# Nanobody substitutions against the ribosomal processing protease Prp

The target was the ribosomal processing cysteine protease Prp from Spirochaetota, and the binder was a 117-residue nanobody.

Target sequence: MIQIRIQTKRNEFVLEVEGHAGLGKKGEDILCASVSGMVQMLELGLLALAGLSEKNIEKKDGFLKLHCFFNQESDVLLKTFILSAKVLERQNPEKIKVFQIEKTVKQ

Starting nanobody: EVQLVESGGGLVQTGGSLRLSCTASGSISDMLSMGWYRQVPGTQYELVAGINIGGSKNYEDSVKGRFTISRDNAKNTLYLQMNSLKPEDTGMYYCAGLSVERLRQSWGQGTQVTVSS

Structure prediction before any mutation:
């Protein structure tokens, strides 16, 4: 199961993605590859366009955690990633779960 | 691997100015991004000011209007002009650049900025 966790705070967010390394099962290889591609694209965009420091990235096999400050570029990049992840979750509800915790959301 | 060396830090009074320089051992014109970072609580590194390959600049909200990032590709040097300095600006400032060839950041050793009240 792929787990995607987004925690937003006042001016920063934490993204965790786990379980996106190849699981070896048929059909799941394609899904893991899709999530891995989305994560790589997000990581590159955050590094190149939004000023993410690679020192704020923890990366292991099938696990990524990053801590990024909000700016115009990172806000758009994160929103795009969340939209794409939610489309995959809707298409694969037993294989992907997206968890969002937003401090700006009241109640 | 491109090496980055910062200079221009020091002790300055509140309201003063400093200009930081970051000189690269190779060309900076092909960097996907370059920027100035400082460490914040919890071992995080925050972008203070950055410039990407397309020329777009980013500033942390607390420094907008006071700090200006610029680069000189002919000298392979990135600058940070720091005006109207406040005690809250005190910290170790690092230059970093993201190379297109390796998609990895090169980091300088840092230069200390200390703003006294």
């Amino acid at each position: 199961m792929i787990q995607i966790r987004i925690q937003t705070k006042r001016n920063e967010f934490v993204l965790e993605v786990e379980g996106h390394a190849g699981l070896g099962k048929k059909g799941e290889d394609i899904l893991c590859a899709s999530v891995s591609g989305m994560v790589q694209m997000l990581e590159l965009g955050l590094l190149a366009l939004a000023g993410l420091s690679e020192k704020n990235i923890e990366k292991k096999d099938g696990f990524l955690k990053l801590h990024c400050f909000f700016n115009q570029e990172s806000d758009v990049l994160l929103k795009t990633f969340i939209l794409s992840a939610k489309v995959l979750e809707r298409q694969n509800p037993e294989k992907i779960k997206v968890f969002q915790i937003e401090k700006t959301v009241k109640q | 691997e491109v090496q980055l060396v910062e200079s221009g830090g020091g002790l300055v009074q509140t309201g003063g100015s400093l200009r930081l320089s970051c000189t690269a051992s190779g060309s900076i014109s092909d960097m996907l991004s370059m920027g100035w970072y400082r460490q914040v609580p919890g071992t995080q590194y925050e972008l203070v000011a950055g410039i990407n390959i397309g020329g777009s600049k980013n500033y942390e909200d607390s420094v907008k209007g006071r700090f200006t990032i610029s680069r000189d590709n002919a000298k392979n040097t990135l600058y940070l002009q720091m005006n109207s300095l406040k005690p809250e600006d005190t910290g170790m400032y690092y230059c970093a650049g993201l190379s297109v060839e390796r998609l990895r950041q090169s980091w300088g050793q840092g230069t200390q900025v200390t703003v006294s009240s």

The site ran along a target helix (Leu44, Leu47 to Ala50) into a loop (Gly51 to Asn56). Beside these lay strand residues His67 and Phe69, then Asn71 and the helical Gln72 and Glu73.

All structures and binding changes here were computed, and none was measured. Numbering is sequential along each chain, without an antibody scheme. Every substitution was in the nanobody, and each round was compared with the parent, the best design up to then.

## Round 1: p.Leu32Arg, p.Asn52Gln, p.Leu98His

Leu32 in CDR1 rested on target Ala48, Asn52 in CDR2 grazed Ala48 and Leu49, and Leu98 in CDR3 lay against Leu47 and Ala48. Predicted affinity was far lower. The variant could not be placed reliably, perhaps because two greasy contacts with the helix had turned polar.

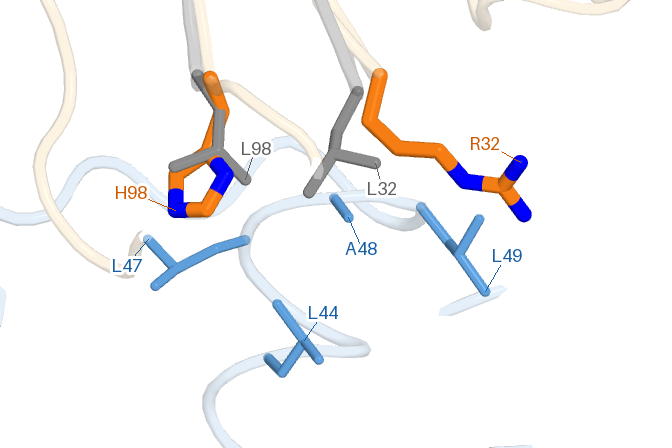
p.Leu98His and p.Leu32Arg, overlaid on the parent's pose near target Leu47 and Ala48, with old side chains gray, new ones orange and target residues blue. Here and below, any dashes link polar atoms that lie close in one sampled model; the description keeps to bonds found in a majority of the models.

## Round 2: p.Leu32Val, p.Ser33Gly, p.Gln105Val

Leu32 and Ser33 touched target Ala48, while CDR3's Gln105 hydrogen-bonded to the backbone of target Leu52 and Glu54. The set was predicted to weaken binding greatly. No dependable pose emerged, but valine cannot make glutamine's side-chain hydrogen bonds, which may have contributed.

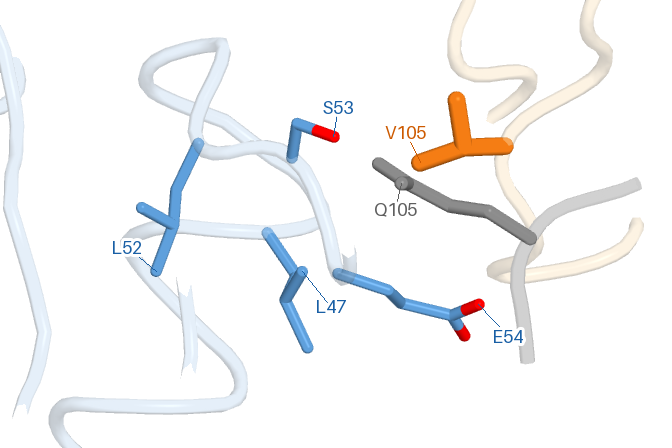
p.Gln105Val beside target Leu52, Ser53 and Glu54.

## Round 3: p.Gly54Phe, p.Ser56Lys, p.Asn58Leu

Of these CDR2 residues, only Asn58 had a steady contact, a hydrogen bond to target Glu73. The trio was predicted to improve binding and became the parent.

Phe54 settled against target Leu49 and Leu58 against Ala50. Lys56 formed a salt bridge with Glu73 and a hydrogen bond to Gln72, and the unchanged Asn52 gained a hydrogen bond to the Leu49 backbone. Covering nonpolar surface while pairing charges probably helped, though the contributions could not be separated.

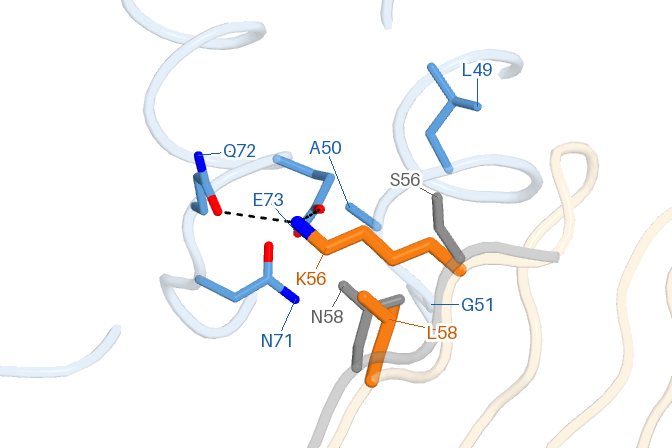
p.Asn58Leu and p.Ser56Lys near target Ala50, Gln72 and Glu73.

## Round 4: p.Leu58Asn, p.Leu103Gln

Leu58 covered target Ala50, and CDR3's Leu103 only brushed Leu44. This variant was a poorer predicted binder. Asn58 hydrogen-bonded to the target Leu49 backbone, but nanobody Asn52 lost its bond there and Ile53 lost hold of Ala48. Gln103 made no steady contact. The disturbance in CDR2 suggested that position 58 mattered more.

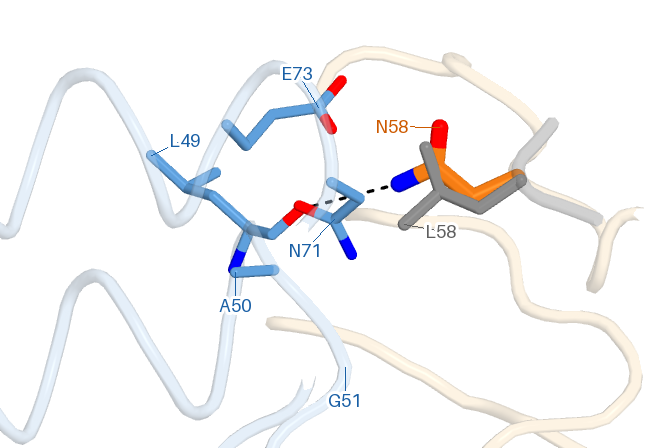
p.Leu58Asn near target Leu49 and Ala50.

## Round 5: p.Ile28Leu, p.Met31Phe, p.Ile53Val

Ile28 and Met31 in CDR1 had no lasting contacts. Ile53 touched target Ala48 and Leu49 and shared a backbone hydrogen bond with Ala48. Predicted affinity was higher, and all three substitutions were carried forward. Val53 kept the same interactions and Leu28 and Phe31 added none, so the contacts did not explain the gain.

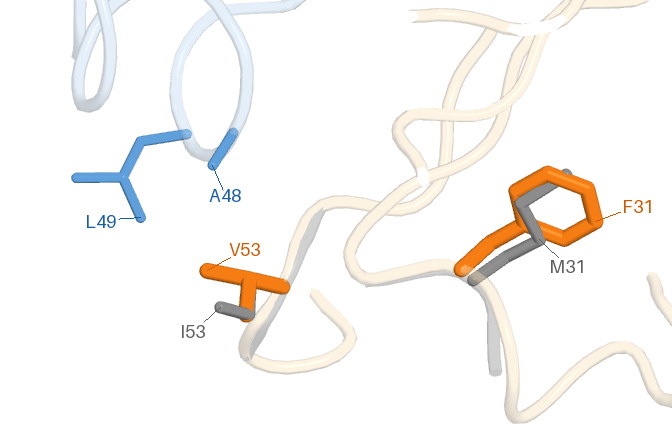
p.Ile53Val and p.Met31Phe with target Ala48 and Leu49.

## Round 6: p.Ser33Ala, p.Leu98Val

Ser33 met target Ala48, and Leu98 spanned Leu47 and Ala48. The pair was predicted to impair binding severely. Ala33 still touched Ala48, but Val98 reached only Leu47, and nanobody Asn52 came away from Leu49. Valine may have been too short, although the lost serine hydroxyl could also have mattered.

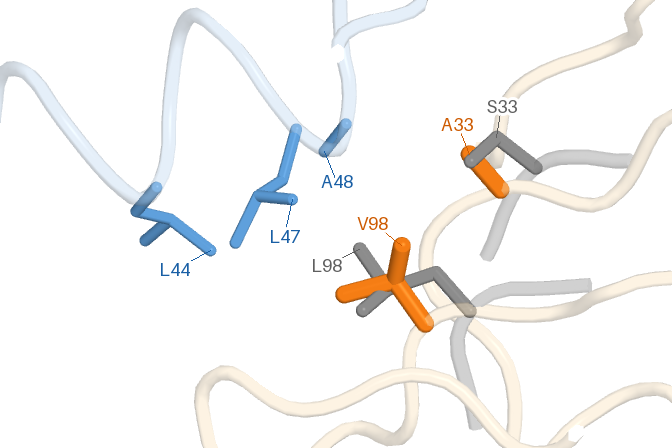
p.Leu98Val and p.Ser33Ala near target Leu47 and Ala48.

## Round 7: p.Val100Lys, p.Leu103Arg

In CDR3, Val100 had no steady partner and Leu103 skimmed target Leu44. The result was a better predicted binder and the new parent. Neither new side chain held a contact, leaving the cause unclear. Charged residues may simply have suited these positions outside the interface.

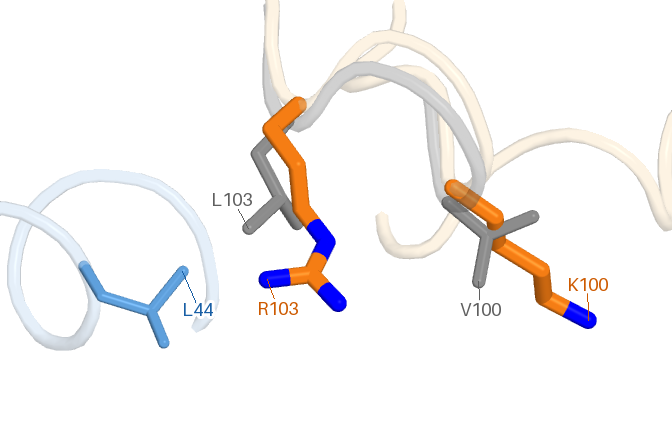
p.Leu103Arg and p.Val100Lys with target Leu44.

## Round 8: p.Leu58Arg, p.Lys100Met

Leu58 sat on target Ala50, whereas Lys100 had no regular contact. Predicted affinity was much lower. Arg58 touched target Asn71 and formed a salt bridge with Glu73, and Met100 stayed free. However, nanobody Tyr37 and Asn52 lost their hydrogen bonds to the backbone of Gly51 and Leu49, respectively. The new ion pair apparently did not make up for that.

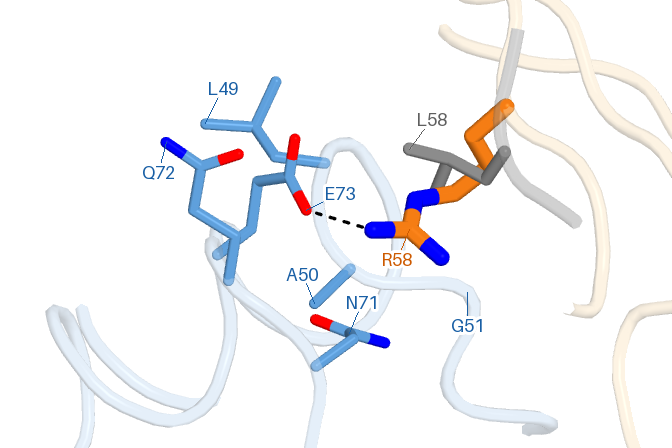
p.Leu58Arg near target Ala50, Asn71 and Glu73.

## Round 9: p.Asn52Val, p.Leu98Trp, p.Gln105His

Asn52 bonded to the target Leu49 backbone, Leu98 covered Leu47 and Ala48, and Gln105 gripped the loop from Leu52 to Glu54. Together the substitutions were predicted to weaken binding sharply.

Val52 touched Leu49 without the hydrogen bond, Trp98 traded Ala48 for Leu44, and His105 held only Glu54. Nanobody Ser33, Val53 and Phe54 also lost interactions with the helix, possibly because the bulky tryptophan pushed it away.

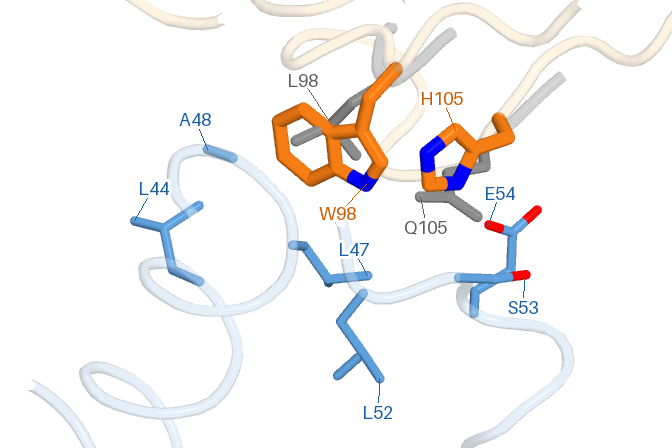
p.Gln105His and p.Leu98Trp near target Leu44, Leu47 and Glu54.

## Round 10: p.Leu28Ile, p.Ser33Ala, p.Leu58Arg

Leu28 had no steady contact, Ser33 adjoined target Ala48, and Leu58 lay over Ala50. The outcome was a far poorer predicted binder. Ile28 and Ala33 behaved like their predecessors, while Arg58 again paired with target Glu73 and nanobody Asn52 lost Leu49. That repetition cast suspicion on arginine, but Ala33 had also appeared in an earlier large drop.

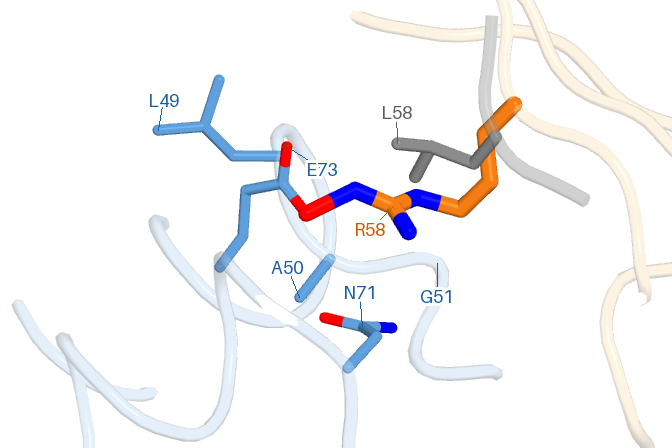
p.Leu58Arg with target Leu49, Ala50 and Glu73.

## Round 11: p.Val53Ile, p.Leu58Arg, p.Arg102Thr

Val53 held target Ala48 and Leu49, Leu58 contacted Ala50, and CDR3's Arg102 had no stable partner. These changes were predicted to impair binding. Ile53 only grazed the helix and Thr102 gained nothing. Arg58 reached Glu73, and Asn52 once more lost its hydrogen bond. Since isoleucine had fitted earlier alongside Leu58, the arginine may have displaced CDR2.

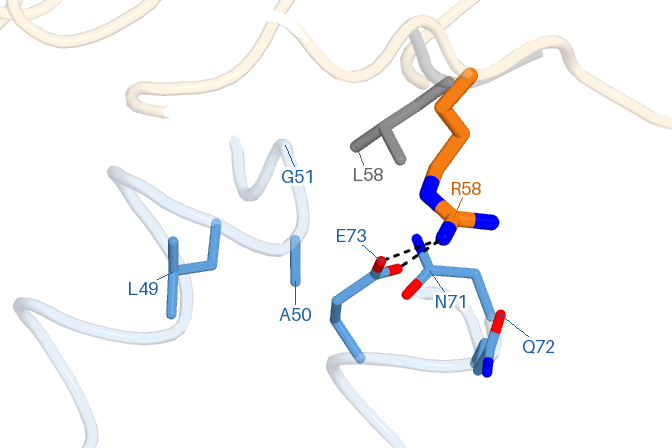
p.Leu58Arg among target Ala50, Asn71, Gln72 and Glu73.

## Round 12: p.Asn52Asp, p.Lys56Glu, p.Arg104His

Asn52 bonded to the target Leu49 backbone, Lys56 engaged Gln72 and Glu73, and CDR3's Arg104 formed a salt bridge with Glu54. Predicted affinity came out far lower.

Asp52 touched Leu49 without a hydrogen bond, Glu56 had no steady contact, and His104 scarcely reached Glu54. Nanobody Tyr37 also let go of Gly51. Losing both salt bridges and putting an acid near Glu73 were likely causes.

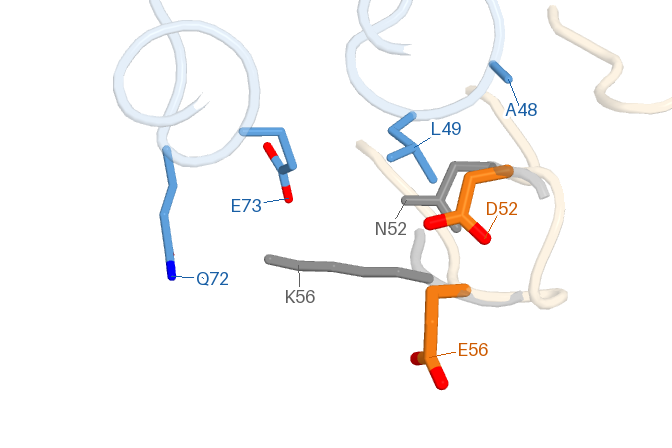
p.Asn52Asp and p.Lys56Glu near target Leu49, Gln72 and Glu73.

## Round 13: p.Ser33Asp, p.Val53Thr, p.Leu58Asp

These residues lined the target helix, Ser33 at Ala48, Val53 at Ala48 and Leu49, and Leu58 at Ala50. Replacing them was predicted to weaken binding drastically. The pose was too uncertain to assign contacts, but burying carboxylates against nonpolar surface would be expected to be costly.

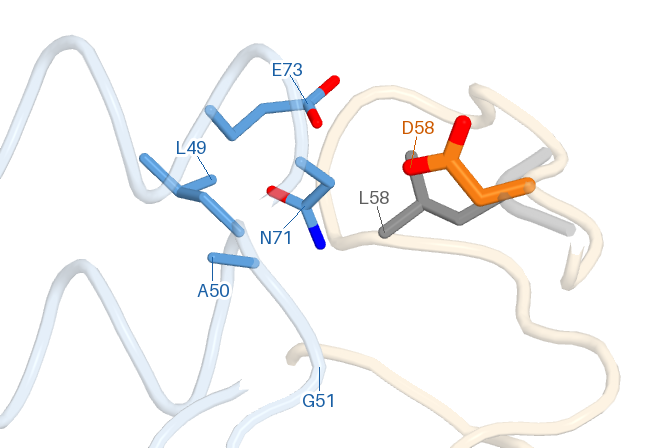
p.Leu58Asp near target Ala50 and Glu73.

## Round 14: p.Leu58Phe, p.Leu98Ile

Leu58 met target Ala50, and Leu98 met Leu47 and Ala48. The variant was a much poorer predicted binder. It had no trustworthy pose even though both replacements were hydrophobic, suggesting that shape mattered at one or both positions.

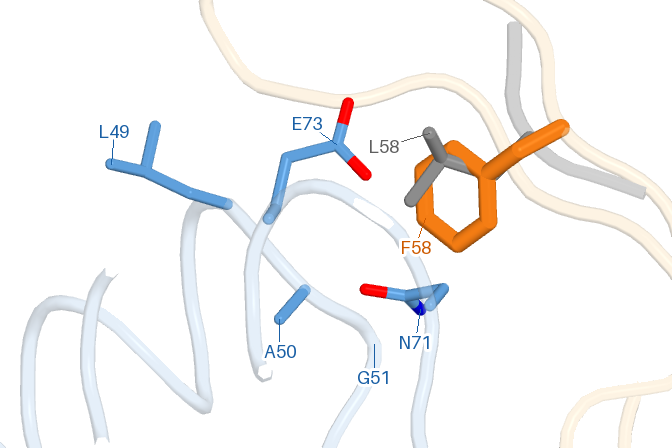
p.Leu58Phe near target Leu49, Ala50 and Gly51.

## Round 15: p.Asn52Ala, p.Val53Asn

Asn52 hydrogen-bonded to the target Leu49 backbone, and Val53 leaned on Ala48 and Leu49. Predicted affinity was lower. Ala52 touched Leu49 but could not make the bond. Asn53 kept the Ala48 backbone bond, which needs no particular side chain, but lost Leu49, and Lys56 lost its bond to target Gln72. CDR2 probably fitted less snugly.

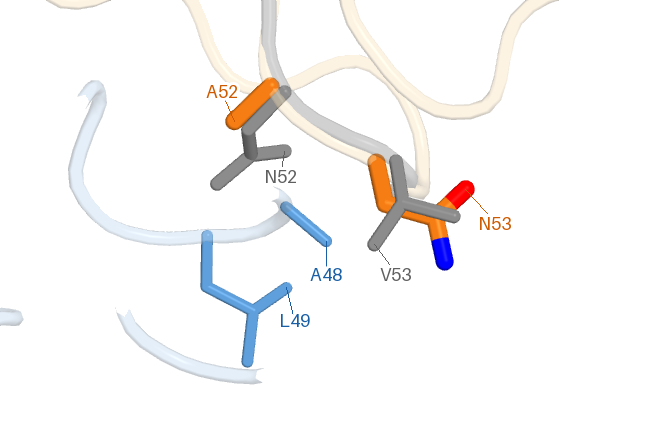
p.Val53Asn and p.Asn52Ala beside target Ala48 and Leu49.

## Round 16: p.Lys56Ser, p.Leu58Tyr, p.Arg104Val

Lys56 paired with target Glu73, Leu58 rested against Ala50, and Arg104 paired with Glu54. The combination was predicted to impair binding heavily. No reliable complex formed in the model. Removing both positive partners was a plausible cause, as was crowding by tyrosine.

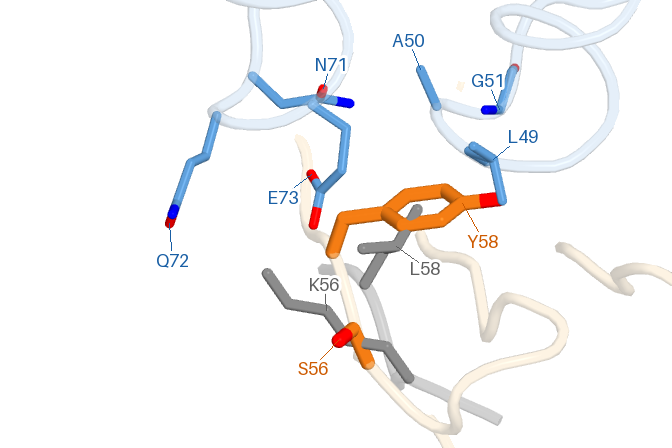
p.Lys56Ser and p.Leu58Tyr near target Ala50, Gln72 and Glu73.

## The resulting design

The best design came from round 7. It was a far better predicted binder than the start, with a confidently modelled interface. It carried p.Gly54Phe, p.Ser56Lys and p.Asn58Leu from round 3, p.Ile28Leu, p.Met31Phe and p.Ile53Val from round 5, and p.Val100Lys and p.Leu103Arg.

Final nanobody: EVQLVESGGGLVQTGGSLRLSCTASGSLSDFLSMGWYRQVPGTQYELVAGINVFGKKLYEDSVKGRFTISRDNAKNTLYLQMNSLKPEDTGMYYCAGLSKERRRQSWGQGTQVTVSS

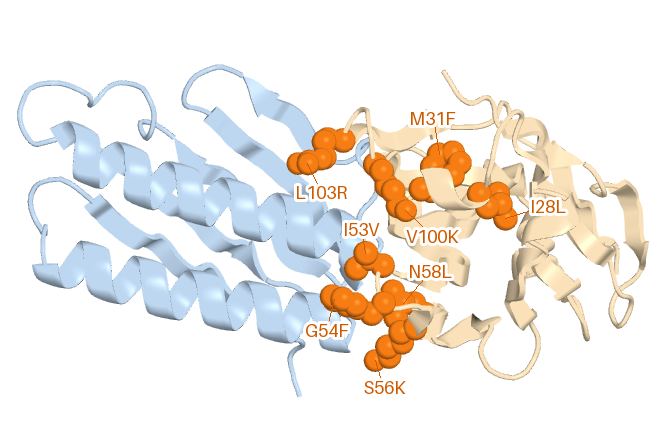
The whole final complex, with the target pale blue, the nanobody pale orange and side chains that differ from the start as orange spheres.

## What this target wants

The predictions favored well-fitted nonpolar cover over target Leu47 to Ala50, supplied by nanobody Val53, Phe54, Leu58 and Leu98, with the small Ser33 beside Ala48. They also favored hydrogen bonds to the target backbone, from nanobody Asn52 to Leu49, Tyr37 to Gly51, and Gln105 to Leu52 and Glu54. Positive side chains suited the flanking acids, with nanobody Lys56 at Glu73 and Arg104 at Glu54. Framework residues Gln44, Tyr45, Glu46 and Trp107 completed the interface but were never varied.

The predictions disfavored acids facing the helix or Glu73, and every variant that replaced Leu58, Leu98 or Asn52. Even an extra salt bridge from position 58 came with lower predicted affinity. Because substitutions always came in groups, these single-position preferences remain inferences.